Mutations in an antibody Fv against an anti-anti-sigma factor

The target was an anti-anti-sigma factor from Couchioplanes caeruleus.

Target sequence: MAGTNVGRQSPRPLVVTCVRRGGGRQRIRVIGDLDASAVAGFHAKVTPLVAPPARIVELDLVGVGFCDVAGGRELLMLRCQAARQQIRLDLVAAHPAVWFLLHLLDEQAWLLHPGQQ

Starting Fv, numbered sequentially along each chain: VH: DVQLQESGPSLVKPSQTLSLTCSVTGDSVSSKAWSWIRKFPGNRLEYMGYVNVLGVSFYNPSLKSRISITRDTSKNQYYLDLNSVTTEDTATYYCANRSGTYWGQGTLVTVSA VL: DIVLTQSPATLSVTPGNSVSLSCRASQSVGRNLHWYQQKSHESPRLLIKFATQRESGIPSRFSGSGSGTDFTLSINSVETEDFGMYFCQQSTGDTATFGGGTKLEIK

Folding the sequences together gives this model.
């Protein structure tokens, strides 16, 4: 049995960055595939950022080149969490894959910015 | 192939709860987001709210203290309850999906003593 | 609260002529602006979504333009079936609002 790790493979990383802009505003950028295998990592990395003292959170999903129904449901759960905490969660940018998924979930109206497509 | 049909009372007394049902055929109620919209006399439309694919509802702030939108996946229906109605709630009520692709035919509800 | 102001309230046109209907938002809605037609005794019908995207089955004489706060629905060569009410709707955030409507009627 290996003493370090199995196969020396890293899980596919979901990269999350957060830029705080003062006054309770912040922008979260997510890069990577948001599928069933990534949902737990997304939840762990993003959920704490959508909490007080944040008041307005801008979510940027341009870097999410693939998103399945499990990923989409996780996004909607995050939106519901934000609403319960009186935090405005704005979807400000989306990769075409996310846009298509939002169509399937009847949620394309969530995307805010002009010029998105 | 997706069809929506509103049902419920056509006459409701002031202070009562207005309760409407939207029956969905041709698709699962759990696969889309579903709205209630009403049209007042004088052709003014008001968006009342919607229930999303997770069953979580979002409401027009002007109605938030009086409105409930829920669904029943086993009956493939979703519902509107509007509490404490007045004559100003007299309108034609429509069910529709959130993107506005599918609409019911509308049902006129009159609030009168 | 986002207010949508439609103008004119009534627009009289002879079939065959072209018209433009205006919708102005009190604050930016990006491209989250949609156009509906409603004829007497019918349900609303989605024409244009996201400011410029014609819904499937809608004739090419209907087109939308604009972004942010100023939006236009254009109808080239109006046909007799086009008379009725036209509403804009914004759908940013958790809910939506409608404009007051423009009545398109025969001149």
């Amino acid at each position: 049995m290996a003493g370090t790790n199995v196969g020396r493979q890293s899980p596919r990383p979901l990269v999350v960055t957060c830029v705080r802009r003062g006054g309770g505003r912040q922008r979260i950028r997510v890069i990577g595939d948001l599928d069933a295998s990534a949902v737990a990592g997304f939840h762990a990395k993003v959920t704490p950022l959508v909490a007080p003292p944040a008041r307005i959170v801008e979510l940027d999903l341009v870097g999410v080149g693939f998103c399945d129904v499990a990923g989409g449901r996780e996004l909607l759960m995050l939106r519901c969490q934000a609403a319960r905490q009186q935090i405005r969660l704005d979807l400000v940018a989306a990769h075409p894959a996310v846009w298509f998924l939002l169509h399937l979930l009847d949620e394309q109206a969530w995307l805010l910015h002009p010029g998105q497509q | 192939d997706v069809q929506l049909q509103e049902s419920g009372p056509s006459l409701v007394k002031p202070s009562q709860t207005l309760s409407l049902t939207c029956s969905v055929t041709g698709d699962s109620v759990s696969s889309k987001a579903w709205s209630w919209i009403r049209k007042f006399p004088g052709n003014r439309l008001e968006y009342m709210g919607y229930v999303n694919v997770l069953g979580v509802s979002f409401y027009n702030p002007s109605l938030k203290s009086r409105i409930s939108i829920t669904r029943d996946t086993s009956k493939n229906q979703y519902y509107l309850d509007l509490n404490s109605v007045t004559t100003e709630d007299t309108a034609t009520y429509y069910c529709a999906n959130r993107s506005g692709t599918y609409w019911g035919q509308g049902t006129l509800v009159t609030v009168s003593a | 609260d986002i207010v949508l102001t439609q103008s004119p309230a009534t627009l009289s046109v002879t079939p065959g002529n072209s018209v433009s209907l205006s919708c102005r938002a009190s604050q930016s809605v990006g491209r989250n602006l949609h156009w509906y037609q409603q004829k007497s005794h019918e349900s609303p019908r989605l024409l244009i979504k996201f400011a410029t995207q014609r819904e499937s089955g809608i004739p090419s004489r209907f087109s939308g333009s604009g972004s942010g706060t100023d939006f236009t629905l254009s109808i080239n060569s109006v046909e007799t079936e086009d008379f009725g009410m036209y509403f804009c709707q914004q759908s940013t955030g958790d809910t939506a609002t409608f404009g007051g409507g423009t009545k398109l009627e025969i001149k």

All structures and outcomes here are computed predictions, untested by experiment.

For VH Ser30Gly/VL Gly93Tyr, the predicted outcome was a wash against the starting design. VH position 30 made no steady contact either way. VL Gly93 had hydrogen-bonded through its backbone to target Arg79, which the tyrosine only grazed. The starting design remained the current lead.

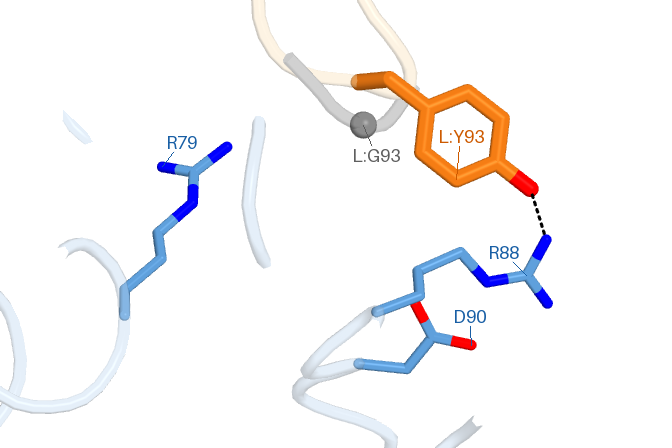
VL Gly93Tyr near target Arg79, Arg88 and Asp90, with the old side chain gray, the new one orange and target residues blue. Dashes in these pictures mark polar contacts in a single prediction; only those that persist from model to model count as bonds in the text.

With VH Ser31Ile/VL Gly93Tyr, modelled binding held steady, and the lead was unchanged. VH Ile31 brushed target Leu104 and Leu105, where serine had reached only Leu104. VH Lys32 gained a hydrogen bond to the Leu104 backbone, but VL Asn32 lost its bond to the target Leu111 backbone, and Tyr93 again only grazed Arg79.

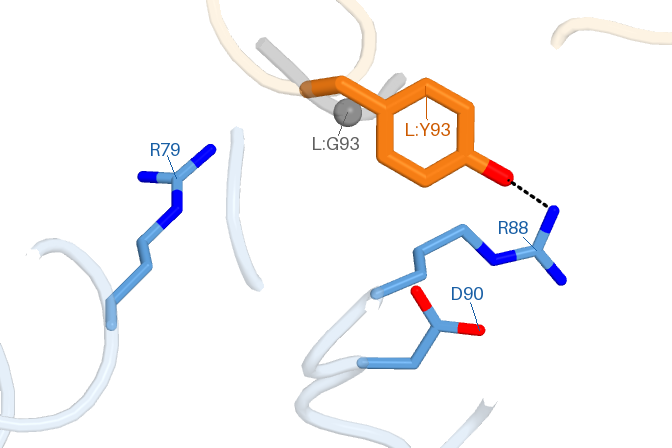
VL Gly93Tyr near target Arg79, Arg88 and Asp90.

The VH Ala33Ser/VL Asn32Ala mutant lost predicted affinity and was set aside. VH position 33 exchanged its packing and backbone hydrogen bond with target Asp106 for a bond to Glu107. VL Ala32, lacking an amide, gave up the hydrogen bonds to the target backbone at Ala109 and Leu111. Either loss could have been responsible.

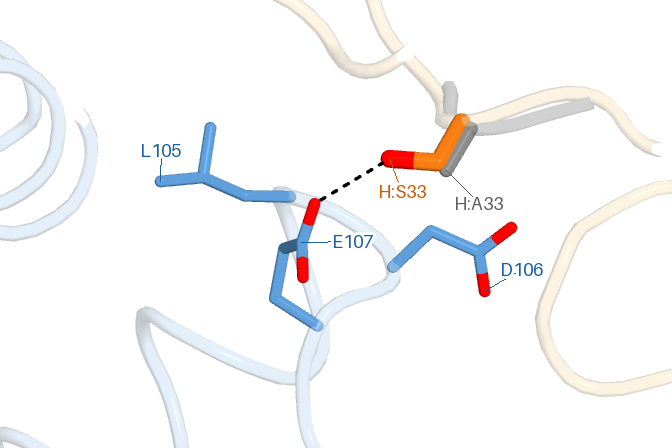
VH Ala33Ser near target Leu105, Asp106 and Glu107.

Given VH Ser31Ile/VH Val53Leu/VL Gly93Tyr, predicted binding rose, and this mutant became the current lead. The mutations at 31 and 93 had been neutral together, so Val53Leu made the difference in this background. Valine had rested against target Leu105, while the longer leucine also reached helical Arg73 and Leu76, probably filling a greasy patch more completely. VL Tyr93 now lay against target Arg79 and Trp110, partners well suited to an aromatic ring.

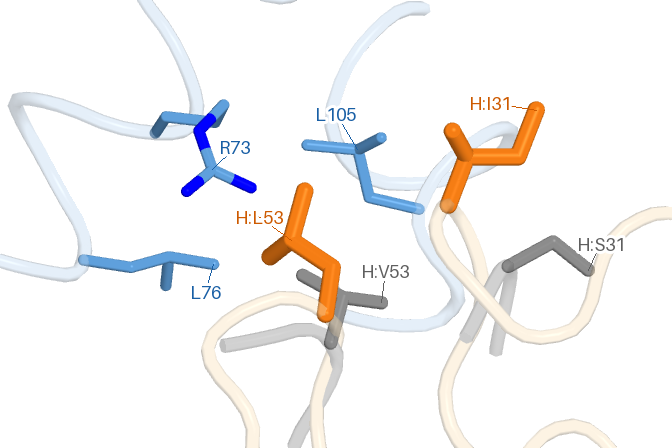
VH Val53Leu and VH Ser31Ile near target Arg73, Leu76 and Leu105.

VH Ser30Gly/VL Val29Asp was computed to be beneficial for binding, and both mutations joined the lead. Neither position, in CDR-H1 and CDR-L1 respectively, touched the target steadily before or after. The contacts did not explain the gain.

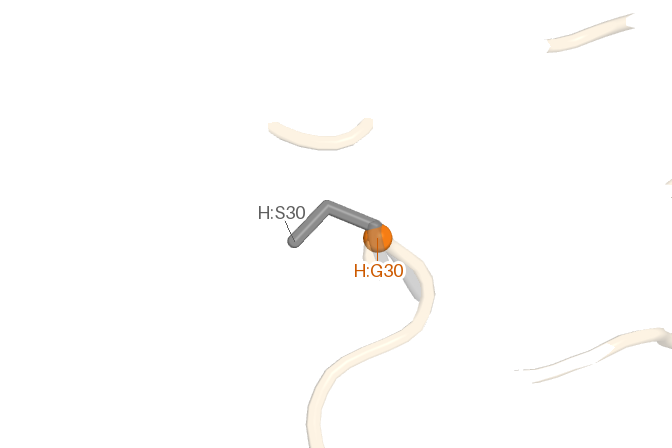
VH Ser30Gly, with no target residue close enough to draw.

The complex bearing VH Leu54Ile/VH Asn97Phe/VL Ser91Ala was predicted to be far looser than that of the current lead. It could not be placed reliably, so only the old contacts offered clues. VH Leu54 had covered target Arg73, Leu76 and Met77, VH Asn97 had hydrogen-bonded to Asp106, and VL Ser91 had skimmed Ala109. Phenylalanine cannot donate that hydrogen bond, a plausible but unisolated cause.

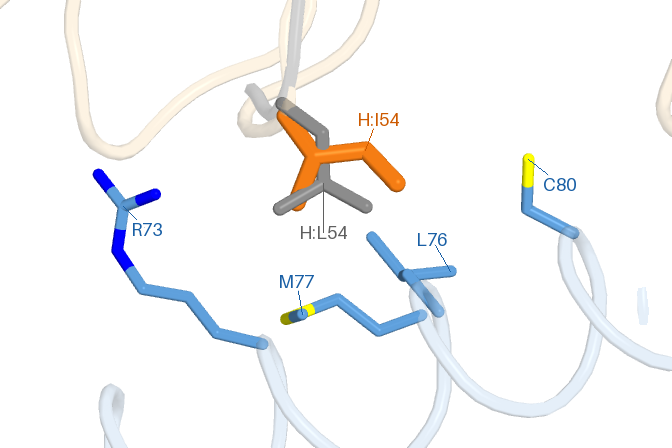
VH Leu54Ile near target Arg73, Leu76, Met77 and Cys80.

For VH Asn97Lys/VL Tyr93Asp, the predicted outcome was a large loss, again without a dependable binding arrangement. Lysine might seem to suit target Asp106, and aspartate target Arg79. Any such attraction apparently failed to replace the compact amide of Asn97 and the ring of Tyr93.

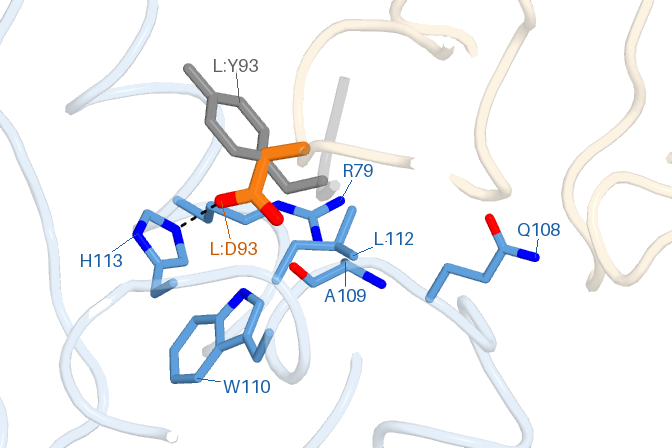
VL Tyr93Asp near target Arg79, Trp110 and their neighbors.

With VH Leu53Trp/VL Gly30His, modelled binding dropped sharply. VH Trp53 met the same target residues as leucine, Arg73, Leu76 and Leu105, so its bulk reached nothing new and may have crowded the site. VL position 30 went from a glancing contact with target His113 to packing against Leu112. The two effects could not be separated.

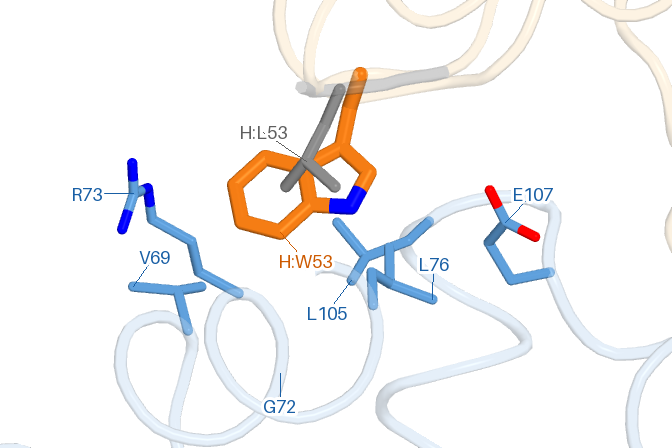
VH Leu53Trp near target Arg73, Leu76 and Leu105.

The VH Phe58Trp/VL Gly30Asn mutant kept its predicted affinity and did not displace the lead. VH position 58 lost a marginal contact with target Arg79, while VL Asn30 settled against Leu112. Since histidine had made that same contact, this result cast more suspicion on Trp53 in the preceding mutant.

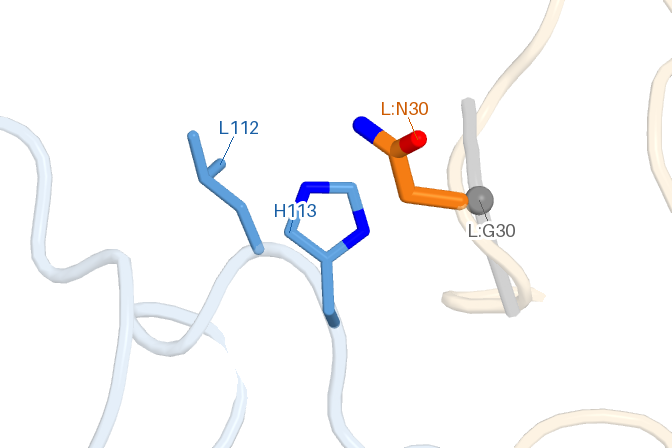
VL Gly30Asn near target Leu112 and His113.

Given VH Ala33Ser/VH Arg98Thr/VL Phe50Tyr, predicted binding fell steeply, and no credible complex emerged. VH Ala33 had lain lightly against target residues 105 to 107. VH Arg98 had formed a salt bridge with Glu107, which threonine cannot do. VL Phe50 had nestled against target Trp99, Gln108 and Pro114, where an added hydroxyl might fit poorly. Any of these changes could have contributed.

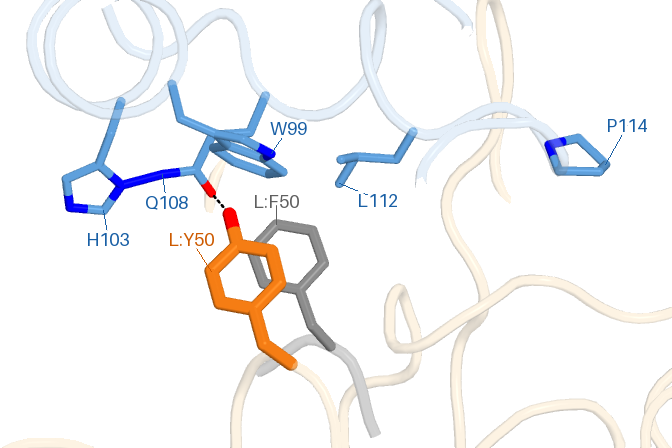
VL Phe50Tyr near target Trp99, Gln108 and Pro114.

VH Val29Ile was predicted to be beneficial and was carried into the lead. Neither residue made steady contact with the target, but nearby VH Ile31 now packed against target Leu105. The extra methylene may have acted indirectly by adjusting CDR-H1.

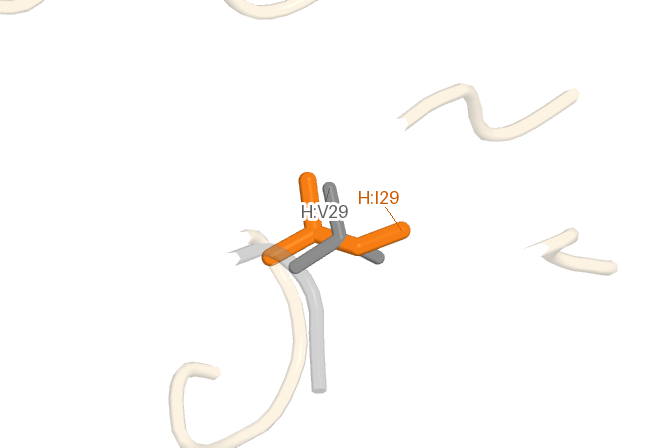
VH Val29Ile, with no target residue close enough to draw.

The complex bearing VH Ala33Gln was expected to be much looser than that of the current lead. Glutamine kept the backbone hydrogen bond to target Asp106 and added bonds to Glu107 and the Leu105 backbone. However, the Fv shifted, VH Ile31 left Leu105, and VH Arg98 lost its hold on Asp106. The larger side chain seemed to make its own contacts at the expense of its neighbors.

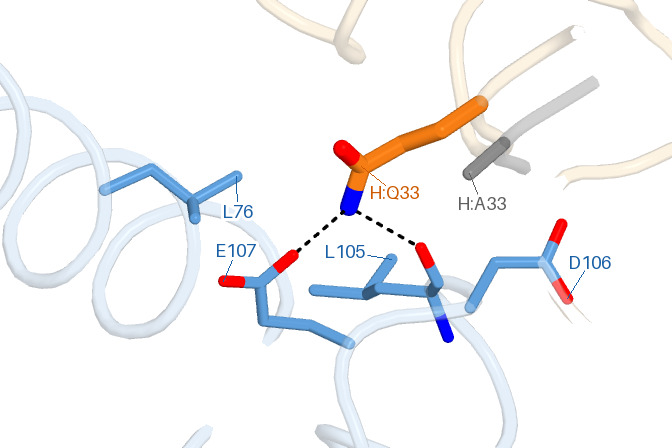
VH Ala33Gln near target Leu105, Asp106 and Glu107.

For VH Leu53Val/VH Leu54Ser, the computed outcome was a large loss, with the placement of the Fv left uncertain. These CDR-H2 leucines had together covered target Arg73, Leu76 and Met77. Shortening one and making the other small and polar probably removed much of the hydrophobic contact with that helix.

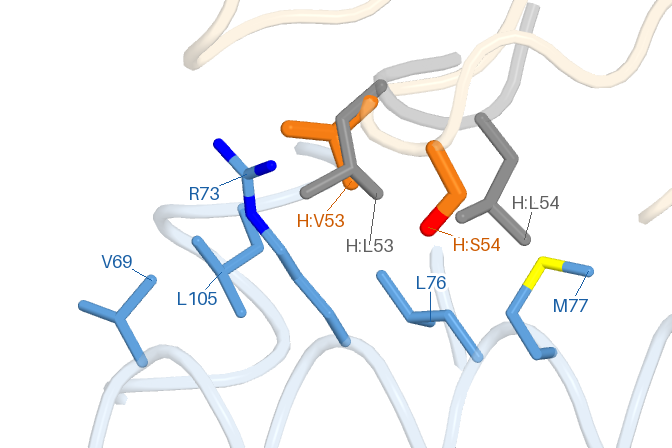
VH Leu53Val and VH Leu54Ser near target Arg73, Leu76 and Met77.

With VH Arg98Pro/VL Phe50Ile/VL Tyr93Pro, modelled binding dropped heavily. The Fv moved, and VH Pro98 lay against target Gln108, without the Glu107 salt bridge or the bond to the Asp106 backbone. VL Ile50 touched Leu112 in place of Trp99, Gln108 and Pro114. VL Pro93 made a backbone hydrogen bond to Arg79 but left Trp110. No single cause could be assigned.

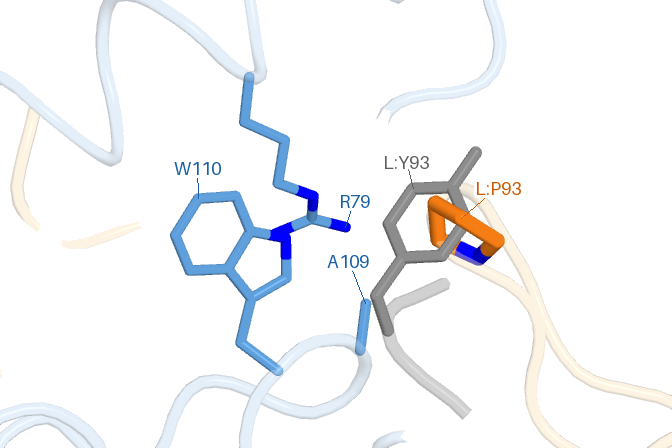
VL Tyr93Pro near target Arg79, Ala109 and Trp110.

The VH Arg98Lys/VH Ser99Arg mutant lost much of its predicted affinity. Despite keeping the charge, VH Lys98 missed target Glu107 and scarcely reached Asp106. VH Arg99 replaced the serine's hydrogen bond to Asp106 with a salt bridge and also engaged target His103, but VH Asn97 lost its own bond to Asp106. Positive charge alone appeared insufficient to preserve this CDR-H3 network.

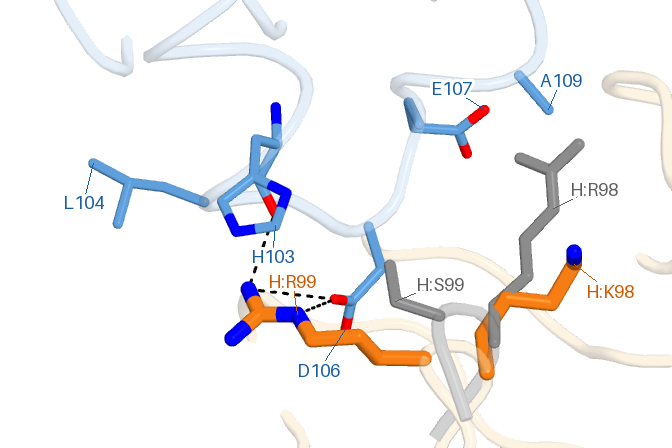
VH Arg98Lys and VH Ser99Arg near target His103, Asp106 and Glu107.

Given VH Leu54Ile/VH Asn97Thr/VL Gly30Ser, predicted binding fell far below that of the current lead. VH Ile54 retained target Arg73, Leu76 and Met77, and VL position 30 stayed peripheral. VH Thr97, however, lost the hydrogen bond to target Asp106, as did the backbone of VH Ala33. Replacing Asn97 was the likeliest cause, though it was never tested alone.

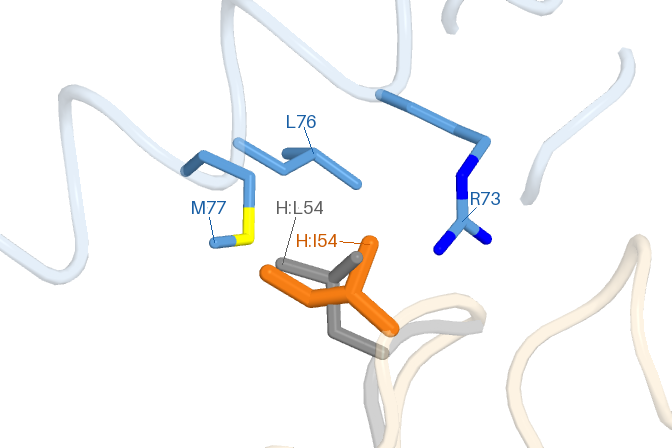
VH Leu54Ile near target Arg73, Leu76 and Met77.

The best design overall carried VH Val29Ile/Ser30Gly/Ser31Ile/Val53Leu and VL Val29Asp/Gly93Tyr. It was predicted to bind far better than the starting Fv, through a confidently modelled interface.

Final sequence: VH: DVQLQESGPSLVKPSQTLSLTCSVTGDSIGIKAWSWIRKFPGNRLEYMGYVNLLGVSFYNPSLKSRISITRDTSKNQYYLDLNSVTTEDTATYYCANRSGTYWGQGTLVTVSA VL: DIVLTQSPATLSVTPGNSVSLSCRASQSDGRNLHWYQQKSHESPRLLIKFATQRESGIPSRFSGSGSGTDFTLSINSVETEDFGMYFCQQSTYDTATFGGGTKLEIK

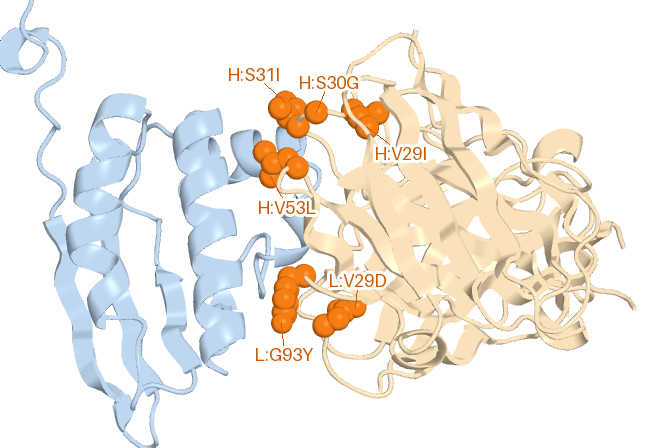
The final complex, with the target pale blue, the Fv pale orange and side chains that differ from the start as orange spheres.

Against this target, the predictions favor a close-fitting polar network around Asp106 and Glu107. It comprises a small alanine at VH 33, hydrogen-bond donors at VH Asn97 and Ser99, and VH Arg98 for the salt bridge, with VH Lys32 bonding to the Leu104 backbone. Beside it, they favor medium aliphatic side chains: leucines at VH 53 and 54 against target Arg73, Leu76 and Met77, and VH Ile31 against Val69 and Leu105, apparently helped by VH Ile29. On VL, they favor the Asn32 amide against the target backbone at Leu111, with aromatic rings at 50 for Trp99, Gln108 and Pro114 and at 93 for Arg79 and Trp110.

The clearest thing to avoid is glutamine at VH 33, whose added hydrogen bonds came with much weaker predicted binding. With less certainty, because the mutations came in groups, the predictions also disfavor tryptophan at VH 53, trimming the CDR-H2 leucines, and replacing VH Asn97 or Arg98, even where the new charge looks suitable.